Biochemist: The target is a PE domain-containing protein from Amycolatopsis. Where does our 66-residue minibinder sit on it?

The target sequence: MSQGFAVDTDAVSRYIAKVEKALVLLRPSYQALVDHDPQKTATWLEDLAGKPPEHSGGPQDFHRACEAFVRESVQLYFELMEKFGYALGNLEKIVSAGNQAMAAYRQRDQEAAERLNKILRKLD

The starting binder: SKKEREKKRKELRKYVKLILKYLTPEQKKKFKKDVKKLMLFPAVVYGEYNEGSEENIEEEFGLEDD

Predicted complex (target, then binder):
Amino acid sequence: MSQGFAVDTDAVSRYIAKVEKALVLLRPSYQALVDHDPQKTATWLEDLAGKPPEHSGGPQDFHRACEAFVRESVQLYFELMEKFGYALGNLEKIVSAGNQAMAAYRQRDQEAAERLNKILRKLD
Amino acid sequence: SKKEREKKRKELRKYVKLILKYLTPEQKKKFKKDVKKLMLFPAVVYGEYNEGSEENIEEEFGLEDD
Repeated sequence: MSQGFAVDTDAVSRYIAKVEKALVLLRPSYQALVDHDPQKTATWLEDLAGKPPEHSGGPQDFHRACEAFVRESVQLYFELMEKFGYALGNLEKIVSAGNQAMAAYRQRDQEAAERLNKILRKLD
Repeated sequence: SKKEREKKRKELRKYVKLILKYLTPEQKKKFKKDVKKLMLFPAVVYGEYNEGSEENIEEEFGLEDD
């Protein structure tokens, strides 16, 4: 960031607030994804898919569909976890970096104000 | 890609409907709940979630209560 350039702190604050609103919506959904691991459904269907057709009462197409669904749903789950986690992490980094930048900017403004006050006192 | 995601979604839909044909009522209830929850996540991740998403997923995958 260039020294001596004015920062539009209101614009930065509005942007951070917009990202924080997105996080409020996304965090519960991400936690639900993490907590709703499909492994129970996969395990249950794998048991059905692994039984001989005469034990399950279903045709060969049913068993193939169960095996295919388990494979595809687990793959989808992990792809979603990766994408969702990456997106959420990036948004959290943006908020953290934005808050740090605002705090640093405010500190410089306070220091400038204090230096000016010291100068004015020395003049009288 | 979007095209690849839609292809995989069509395959999942096919498998879900076939599986449902052979499940008992109790197994159907359990499976439908799990599929609905699973398929809400793509809508959220890809920014397509709206107030009608749950109903659209139920209709698409045949998950309505009997």

Structural biologist: Two binder helices lie against a mostly helical surface, rich in aromatic residues and leucines with polar groups among them. All the structures and binding effects here come from computation, not measurement.

Biochemist: The first trial makes Asp34Ala and Val35Ile in the binder's second helix. Asp34 hydrogen-bonds to target Thr41, and Val35 rests on target Phe69. Should this be considered a gain-of-binding variant?

Structural biologist: No, the predicted effect is neutral, so the start remains the running best. Ala34 only grazes target His36 and Thr41, Ile35 keeps Phe69, and binder Tyr46 gains a hydrogen bond to target Glu79. The lost bond may be dispensable, or compensated.

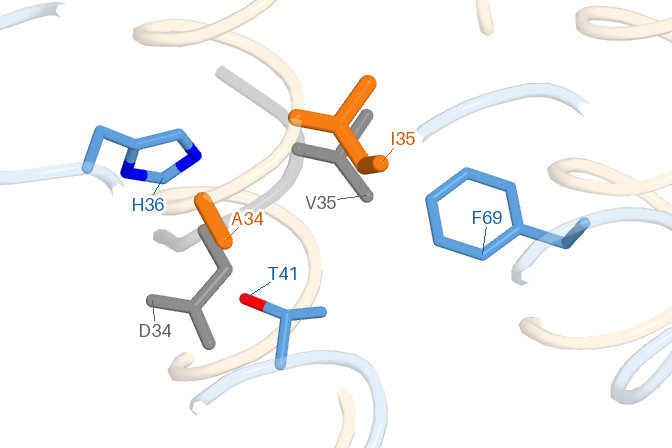
Asp34Ala and Val35Ile, old side chains gray and new ones orange, with target His36, Thr41 and Phe69 in blue. Throughout, dashed lines are the polar contacts of just the one model drawn; the description keeps to bonds found in a majority of the models.

Biochemist: In the same helix, Lys30 touches target Trp44, and Val44 touches target Phe84. I need a binder at least as good as the running best. Does Lys30Arg with Val44Phe clear that bar?

Structural biologist: Yes, it is predicted to match it, though it isn't kept. Both replacements retain their partners, suggesting that extra bulk adds little here.

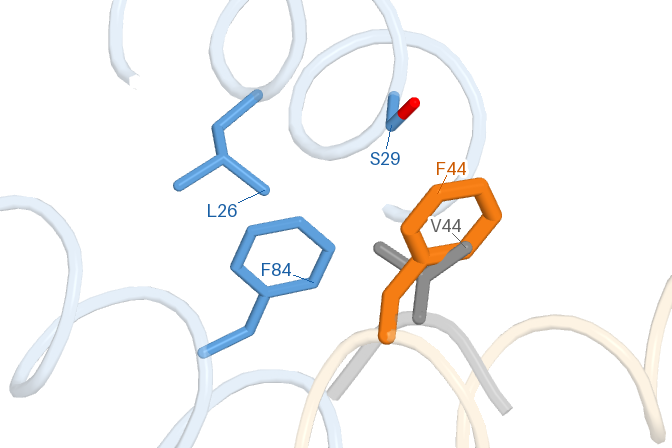
Val44Phe beside target Leu26, Ser29 and Phe84.

Biochemist: Further along, Phe41 lies against target Ala32, Leu33 and His36, and Tyr46 against target Lys83. Does Phe41Tyr with Tyr46Arg reduce binding?

Structural biologist: Yes, it sharply reduces predicted binding. Tyr41 adds a hydrogen bond to the backbone of target Ala32, but Arg46 finds no stable partner, and binder Val44 and Val45 lose some packing. Repulsion between Arg46 and target Lys83 is plausible, though neither change is isolated.

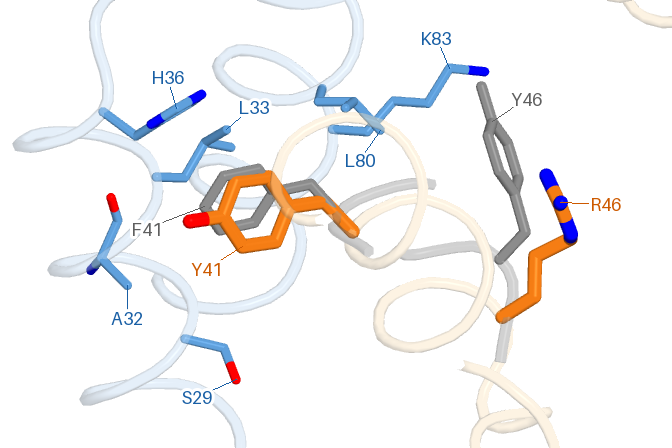
Phe41Tyr and Tyr46Arg with target Ala32, Leu33, His36 and Lys83.

Biochemist: Leu12, in the first helix, meets target Phe69 and Glu72. Phe31, in the second, meets target Trp44, Leu45 and Phe69. Say whether Leu12Phe with Phe31His raises binding.

Structural biologist: It doesn't; it lowers predicted binding, and the binder shifts. Phe12 also reaches target Ser73 and Leu76, while His31 keeps only Trp44. A polar ring may suit that greasy patch poorly, or the larger Phe12 may displace the binder.

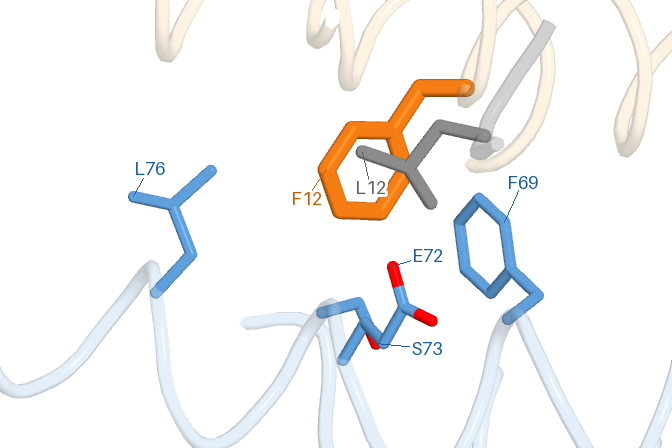
Leu12Phe against target Phe69, Glu72, Ser73 and Leu76.

Biochemist: Gln27, early in the second helix, touches target Trp44, and Phe41 still covers target Ala32, Leu33 and His36. True or false: Gln27Glu with Phe41Trp strengthens binding.

Structural biologist: True, predicted binding improves, making this the running best. Glu27 spans target Trp44 and Leu48, while Trp41 contacts target Ser29, Ala32, Leu33 and Phe84. The broad indole may help by bridging target helices, but either change could be responsible.

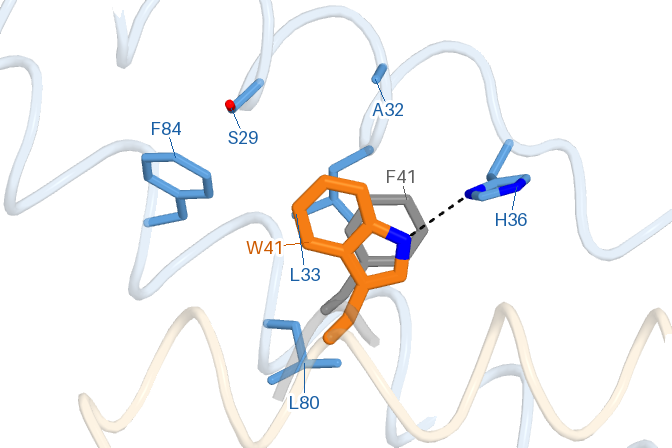
Phe41Trp among target Ser29, Ala32, Leu33, His36 and Phe84.

Biochemist: Ile19, in the first helix, nestles among target Phe62, Ala65, Cys66 and Phe69, and Asp34 bonds to target Thr41. Can you tell me whether Ile19Leu with Asp34Phe improves or worsens binding?

Structural biologist: It worsens it, by prediction. Leu19 keeps the same partners and Phe34 meets target Thr41 and Phe69, but binder Tyr15, Tyr22 and Tyr46 lose contacts. Leucine's different branching might unsettle the first helix, although Phe34 could contribute.

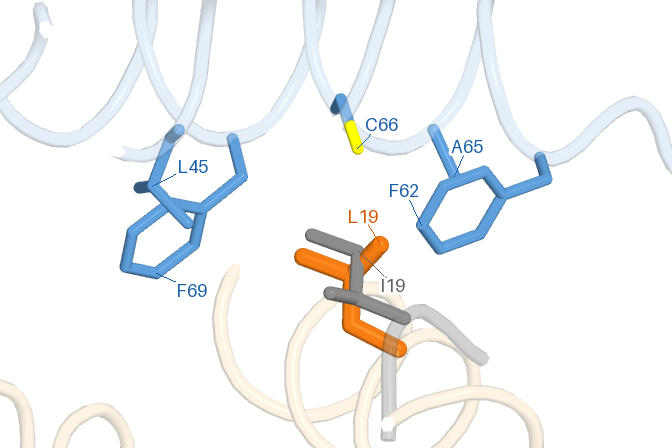
Ile19Leu with target Phe62, Ala65, Cys66 and Phe69.

Biochemist: Leu38, midway along the second helix, leans on target Ser73 and Leu76. Should Leu38Gln be considered a gain-of-binding variant?

Structural biologist: No, computed binding is about level. Gln38 merely brushes target Pro38, Thr41, Phe69 and Ser73, so the leucine's packing appears dispensable.

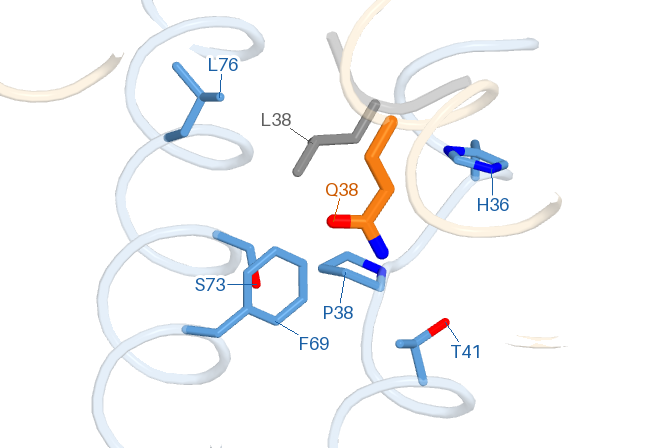
Leu38Gln near target Pro38, Thr41, Phe69, Ser73 and Leu76.

Biochemist: Ile19 fills the patch around target Phe62 and Phe69, while Val45, late in the second helix, contacts target Leu80, Lys83 and Phe84. Does Ile19Glu with Val45Glu at least equal the running best?

Structural biologist: No, it is predicted to fall far short, with no reliable placement on the target. Burying carboxylates in these largely nonpolar patches is probably too costly.

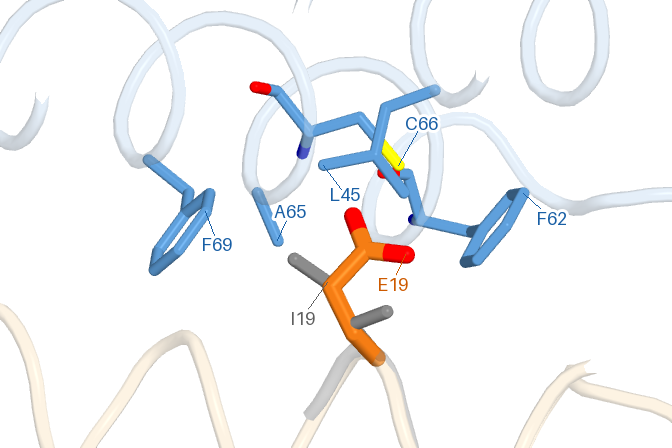
Ile19Glu laid onto the earlier design's pose, with target Phe62, Ala65, Cys66 and Phe69.

Biochemist: At those same patches, does Ile19Leu with Val45Ile reduce binding?

Structural biologist: Yes, predicted binding drops steeply. Leu19 keeps its neighbors, Ile45 loses target Lys83, and binder Tyr15 and Tyr22 again shed contacts. Those modest differences hardly explain so large a drop, but shape seems to matter beyond hydrophobicity.

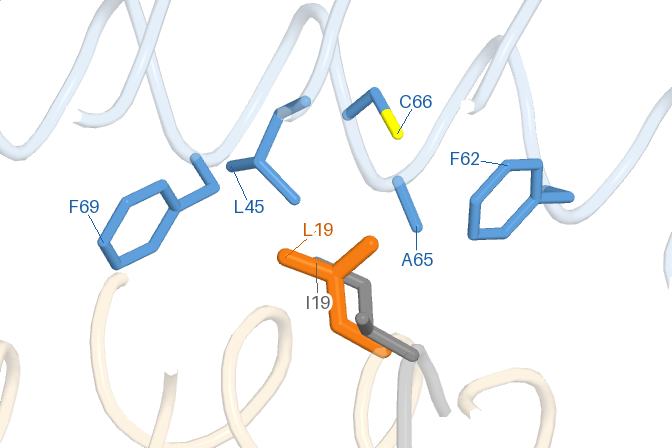
Ile19Leu amid target Leu45, Phe62, Ala65, Cys66 and Phe69.

Biochemist: Ile19 sits as before, and Glu27 lies on target Trp44 and Leu48. Say whether Ile19Pro with Glu27Gln raises binding.

Structural biologist: It doesn't; modelled binding is far weaker. Pro19 retains only target Ala65, and Gln27 only target Leu48. Proline probably underfills the patch and, lacking a backbone amide hydrogen, disturbs the helix. Reverting position 27 may also cost something.

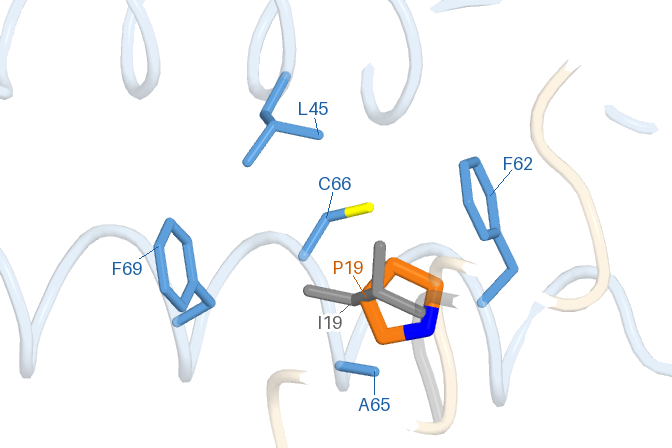
Ile19Pro facing target Phe62, Ala65, Cys66 and Phe69.

Biochemist: Leu23, in the binder's connecting loop, touches target Phe62, and Val45 touches target Leu80, Lys83 and Phe84. True or false: Leu23Tyr with Val45Ile strengthens binding.

Structural biologist: False; predicted binding gets much weaker, and the arrangement is too uncertain to assign contacts. Both side chains grow, so crowding is possible. Val45Ile has now accompanied two large losses, each time with another change.

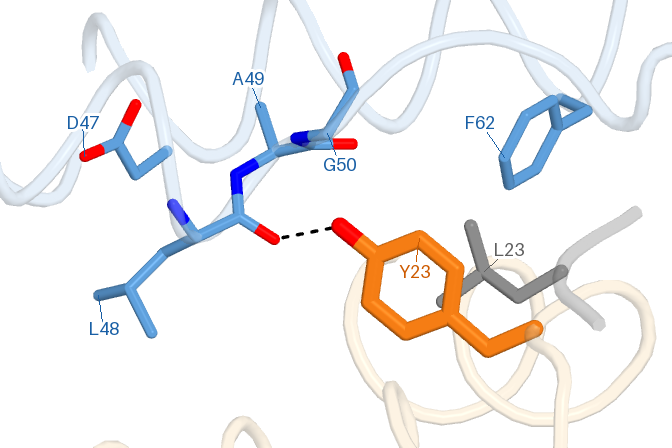
Leu23Tyr near target Asp47, Leu48, Ala49 and Phe62.

Biochemist: Lys30 rests on target Trp44, and Pro42, within the second helix, on target Leu76 and Leu80. Does Lys30Arg with Pro42Glu improve or worsen binding?

Structural biologist: It improves predicted binding, and both changes enter the running best. Arg30 keeps Trp44, Glu42 keeps only Leu80, and binder Val44 regains target Phe84. Removing proline may relax the helix. Lys30Arg was in a neutral pair earlier, which hints at Glu42 without isolating it.

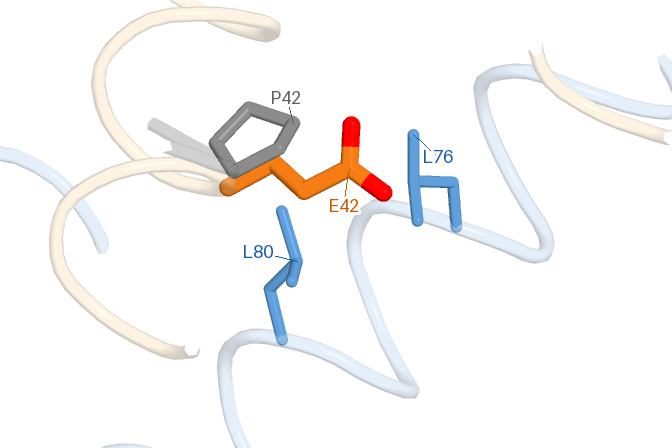
Pro42Glu beside target Leu76 and Leu80.

Biochemist: Asp34 still hydrogen-bonds to target Thr41. Does Asp34Tyr count as a gain-of-binding variant?

Structural biologist: No, it is predicted to be neutral. Tyr34 lies against target His36, Thr41 and Phe69, perhaps trading the hydrogen bond for packing of similar worth.

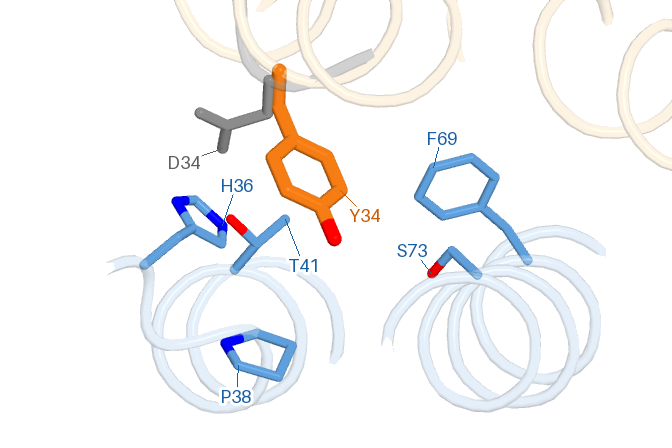
Asp34Tyr with target His36, Thr41 and Phe69.

Biochemist: Leu18, in the first helix, touches target Ala65, and the loop's Leu23 touches target Phe62. I need to match the running best. Does Leu18Pro with Leu23Val clear that bar?

Structural biologist: No, its predicted binding falls short. Both keep their partners, and binder Lys8 even gains a salt bridge to target Glu79. Contacts don't explain the loss; helix strain from proline might.

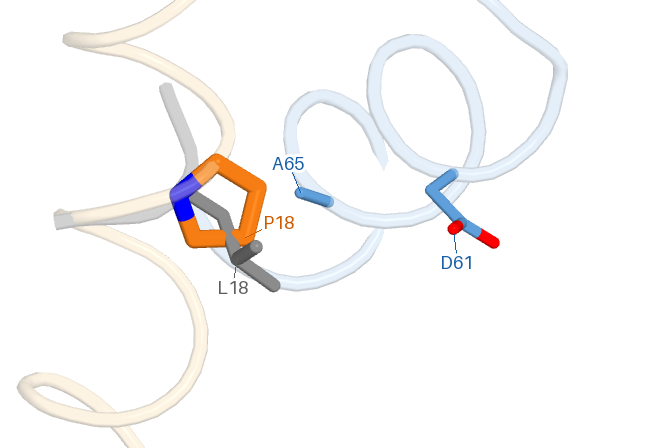
Leu18Pro next to target Asp61 and Ala65.

Biochemist: Ile19 still occupies the patch at target Phe62 and Phe69, and Val45 the one at target Leu80 and Phe84. Does Ile19Tyr with Val45Thr reduce binding?

Structural biologist: Yes, computed binding falls greatly, and no dependable complex emerges. Tyrosine may be too bulky, while threonine puts a hydroxyl where a methyl was. Either could be to blame.

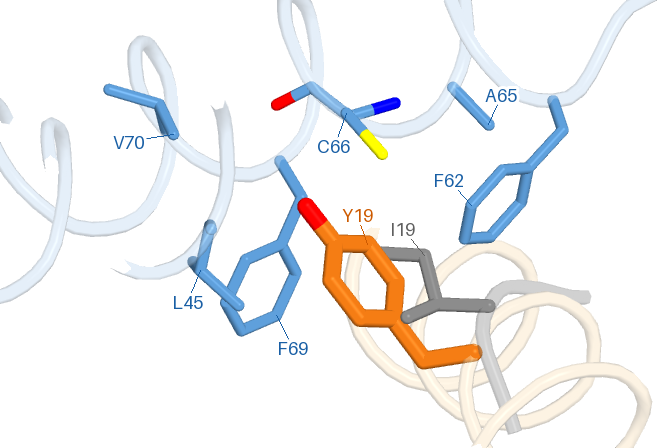
Ile19Tyr among target Phe62, Ala65, Cys66, Phe69 and Val70.

Biochemist: In the running best, Trp41 covers target Ala32, Leu33 and His36. Say whether Trp41Leu raises binding.

Structural biologist: It doesn't; it lowers predicted binding. Leu41 contacts target Leu33 and Leu80 but gives up Ala32 and His36. This lone change suggests that the surface prefers a broad aromatic ring.

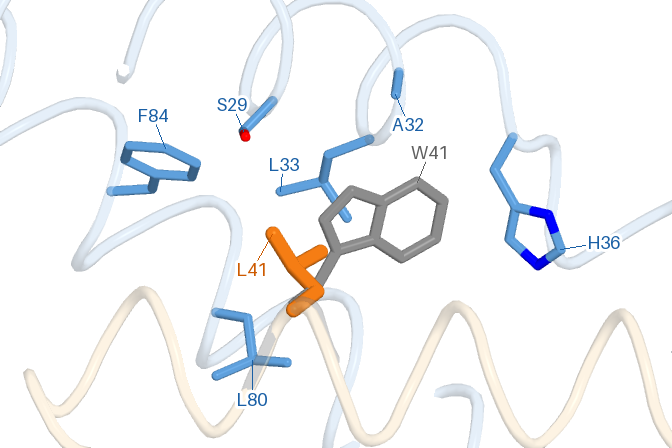
Trp41Leu with target Ala32, Leu33, His36 and Leu80.

Biochemist: Back to Asp34 and its hydrogen bond to target Thr41. True or false: Asp34Glu strengthens binding.

Structural biologist: True, predicted binding improves, and Glu34 joins the running best. It hydrogen-bonds to target His36 as well as Thr41, probably because the extra methylene extends the carboxylate's reach.

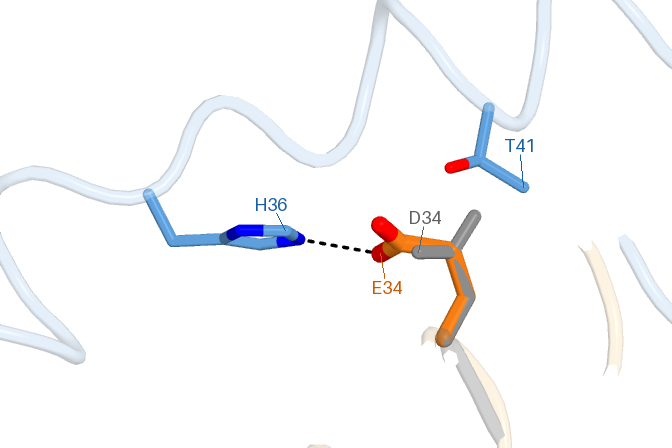
Asp34Glu beside target His36 and Thr41.

Biochemist: Tyr15, in the first helix, now rests on target Ala68. Can you tell me whether Tyr15Asp improves or worsens binding?

Structural biologist: Neither; the prediction looks neutral, and Tyr15 stays. Asp15 sits near the similarly charged target Glu72, apparently at little cost, perhaps because solvent screens the charges.

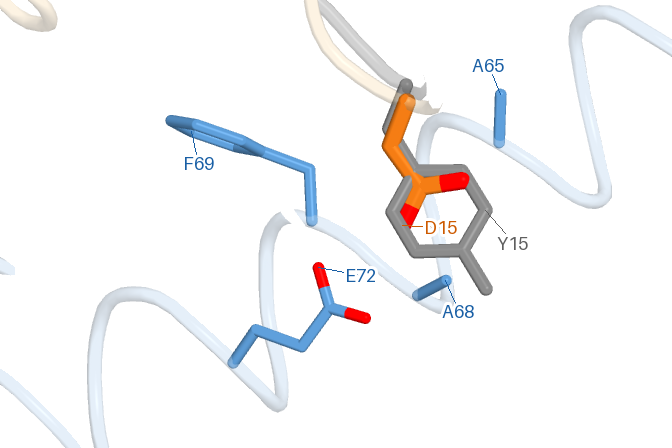
Tyr15Asp near target Ala65, Ala68, Phe69 and Glu72.

Biochemist: Glu34 bonds to target His36 and Thr41. Should Glu34Leu be considered a gain-of-binding variant?

Structural biologist: No, it loses a great deal of predicted binding. The binder shifts, putting Leu34 against target Ala68 and Glu72. Losing the hydrogen bonds probably contributes, but alanine and tyrosine were tolerated in place of aspartate, so that cannot be the whole explanation.

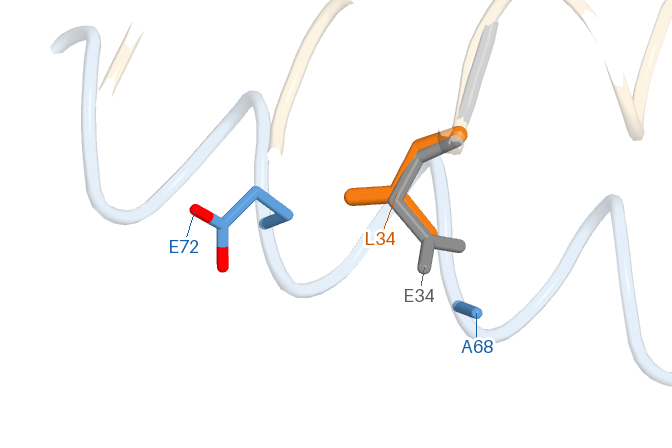
Glu34Leu with target Ala68 and Glu72, the old binder laid onto the new pose.

Biochemist: Which design is best overall?

Structural biologist: The one carrying Gln27Glu, Lys30Arg, Asp34Glu, Phe41Trp and Pro42Glu. It is predicted to bind far better than the start, with a confidently modelled interface.

Its sequence: SKKEREKKRKELRKYVKLILKYLTPEEKKRFKKEVKKLMLWEAVVYGEYNEGSEENIEEEFGLEDD

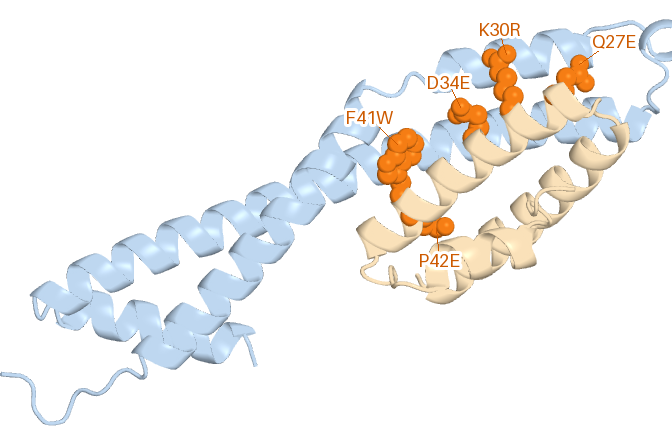
The final complex, target pale blue and binder pale orange, with side chains that differ from the start as orange spheres.

Biochemist: So what does this target want from a binder?

Structural biologist: The predictions favor closely fitted nonpolar side chains: Ile19 against target Phe62, Ala65, Cys66 and Phe69; Phe31 against target Trp44, Leu45 and Phe69; and Val45 against target Leu80, Lys83 and Phe84. That evidence comes from paired changes. Single changes support tryptophan over leucine at binder position 41, facing target Ala32, Leu33 and His36, and glutamate at 34, reaching target His36 and Thr41. Binder Glu27, Arg30 and Glu42 belong to favored pairs, with their separate contributions unresolved, while positions 15 and 38 seem permissive.

The predictions disfavor variants that put proline in the binder's first helix, histidine at 31 or leucine at 34, or that replace Leu23. Above all, they favor leaving Ile19 and Val45 alone: every variant altering either is expected to bind worse, even when the replacement looks conservative.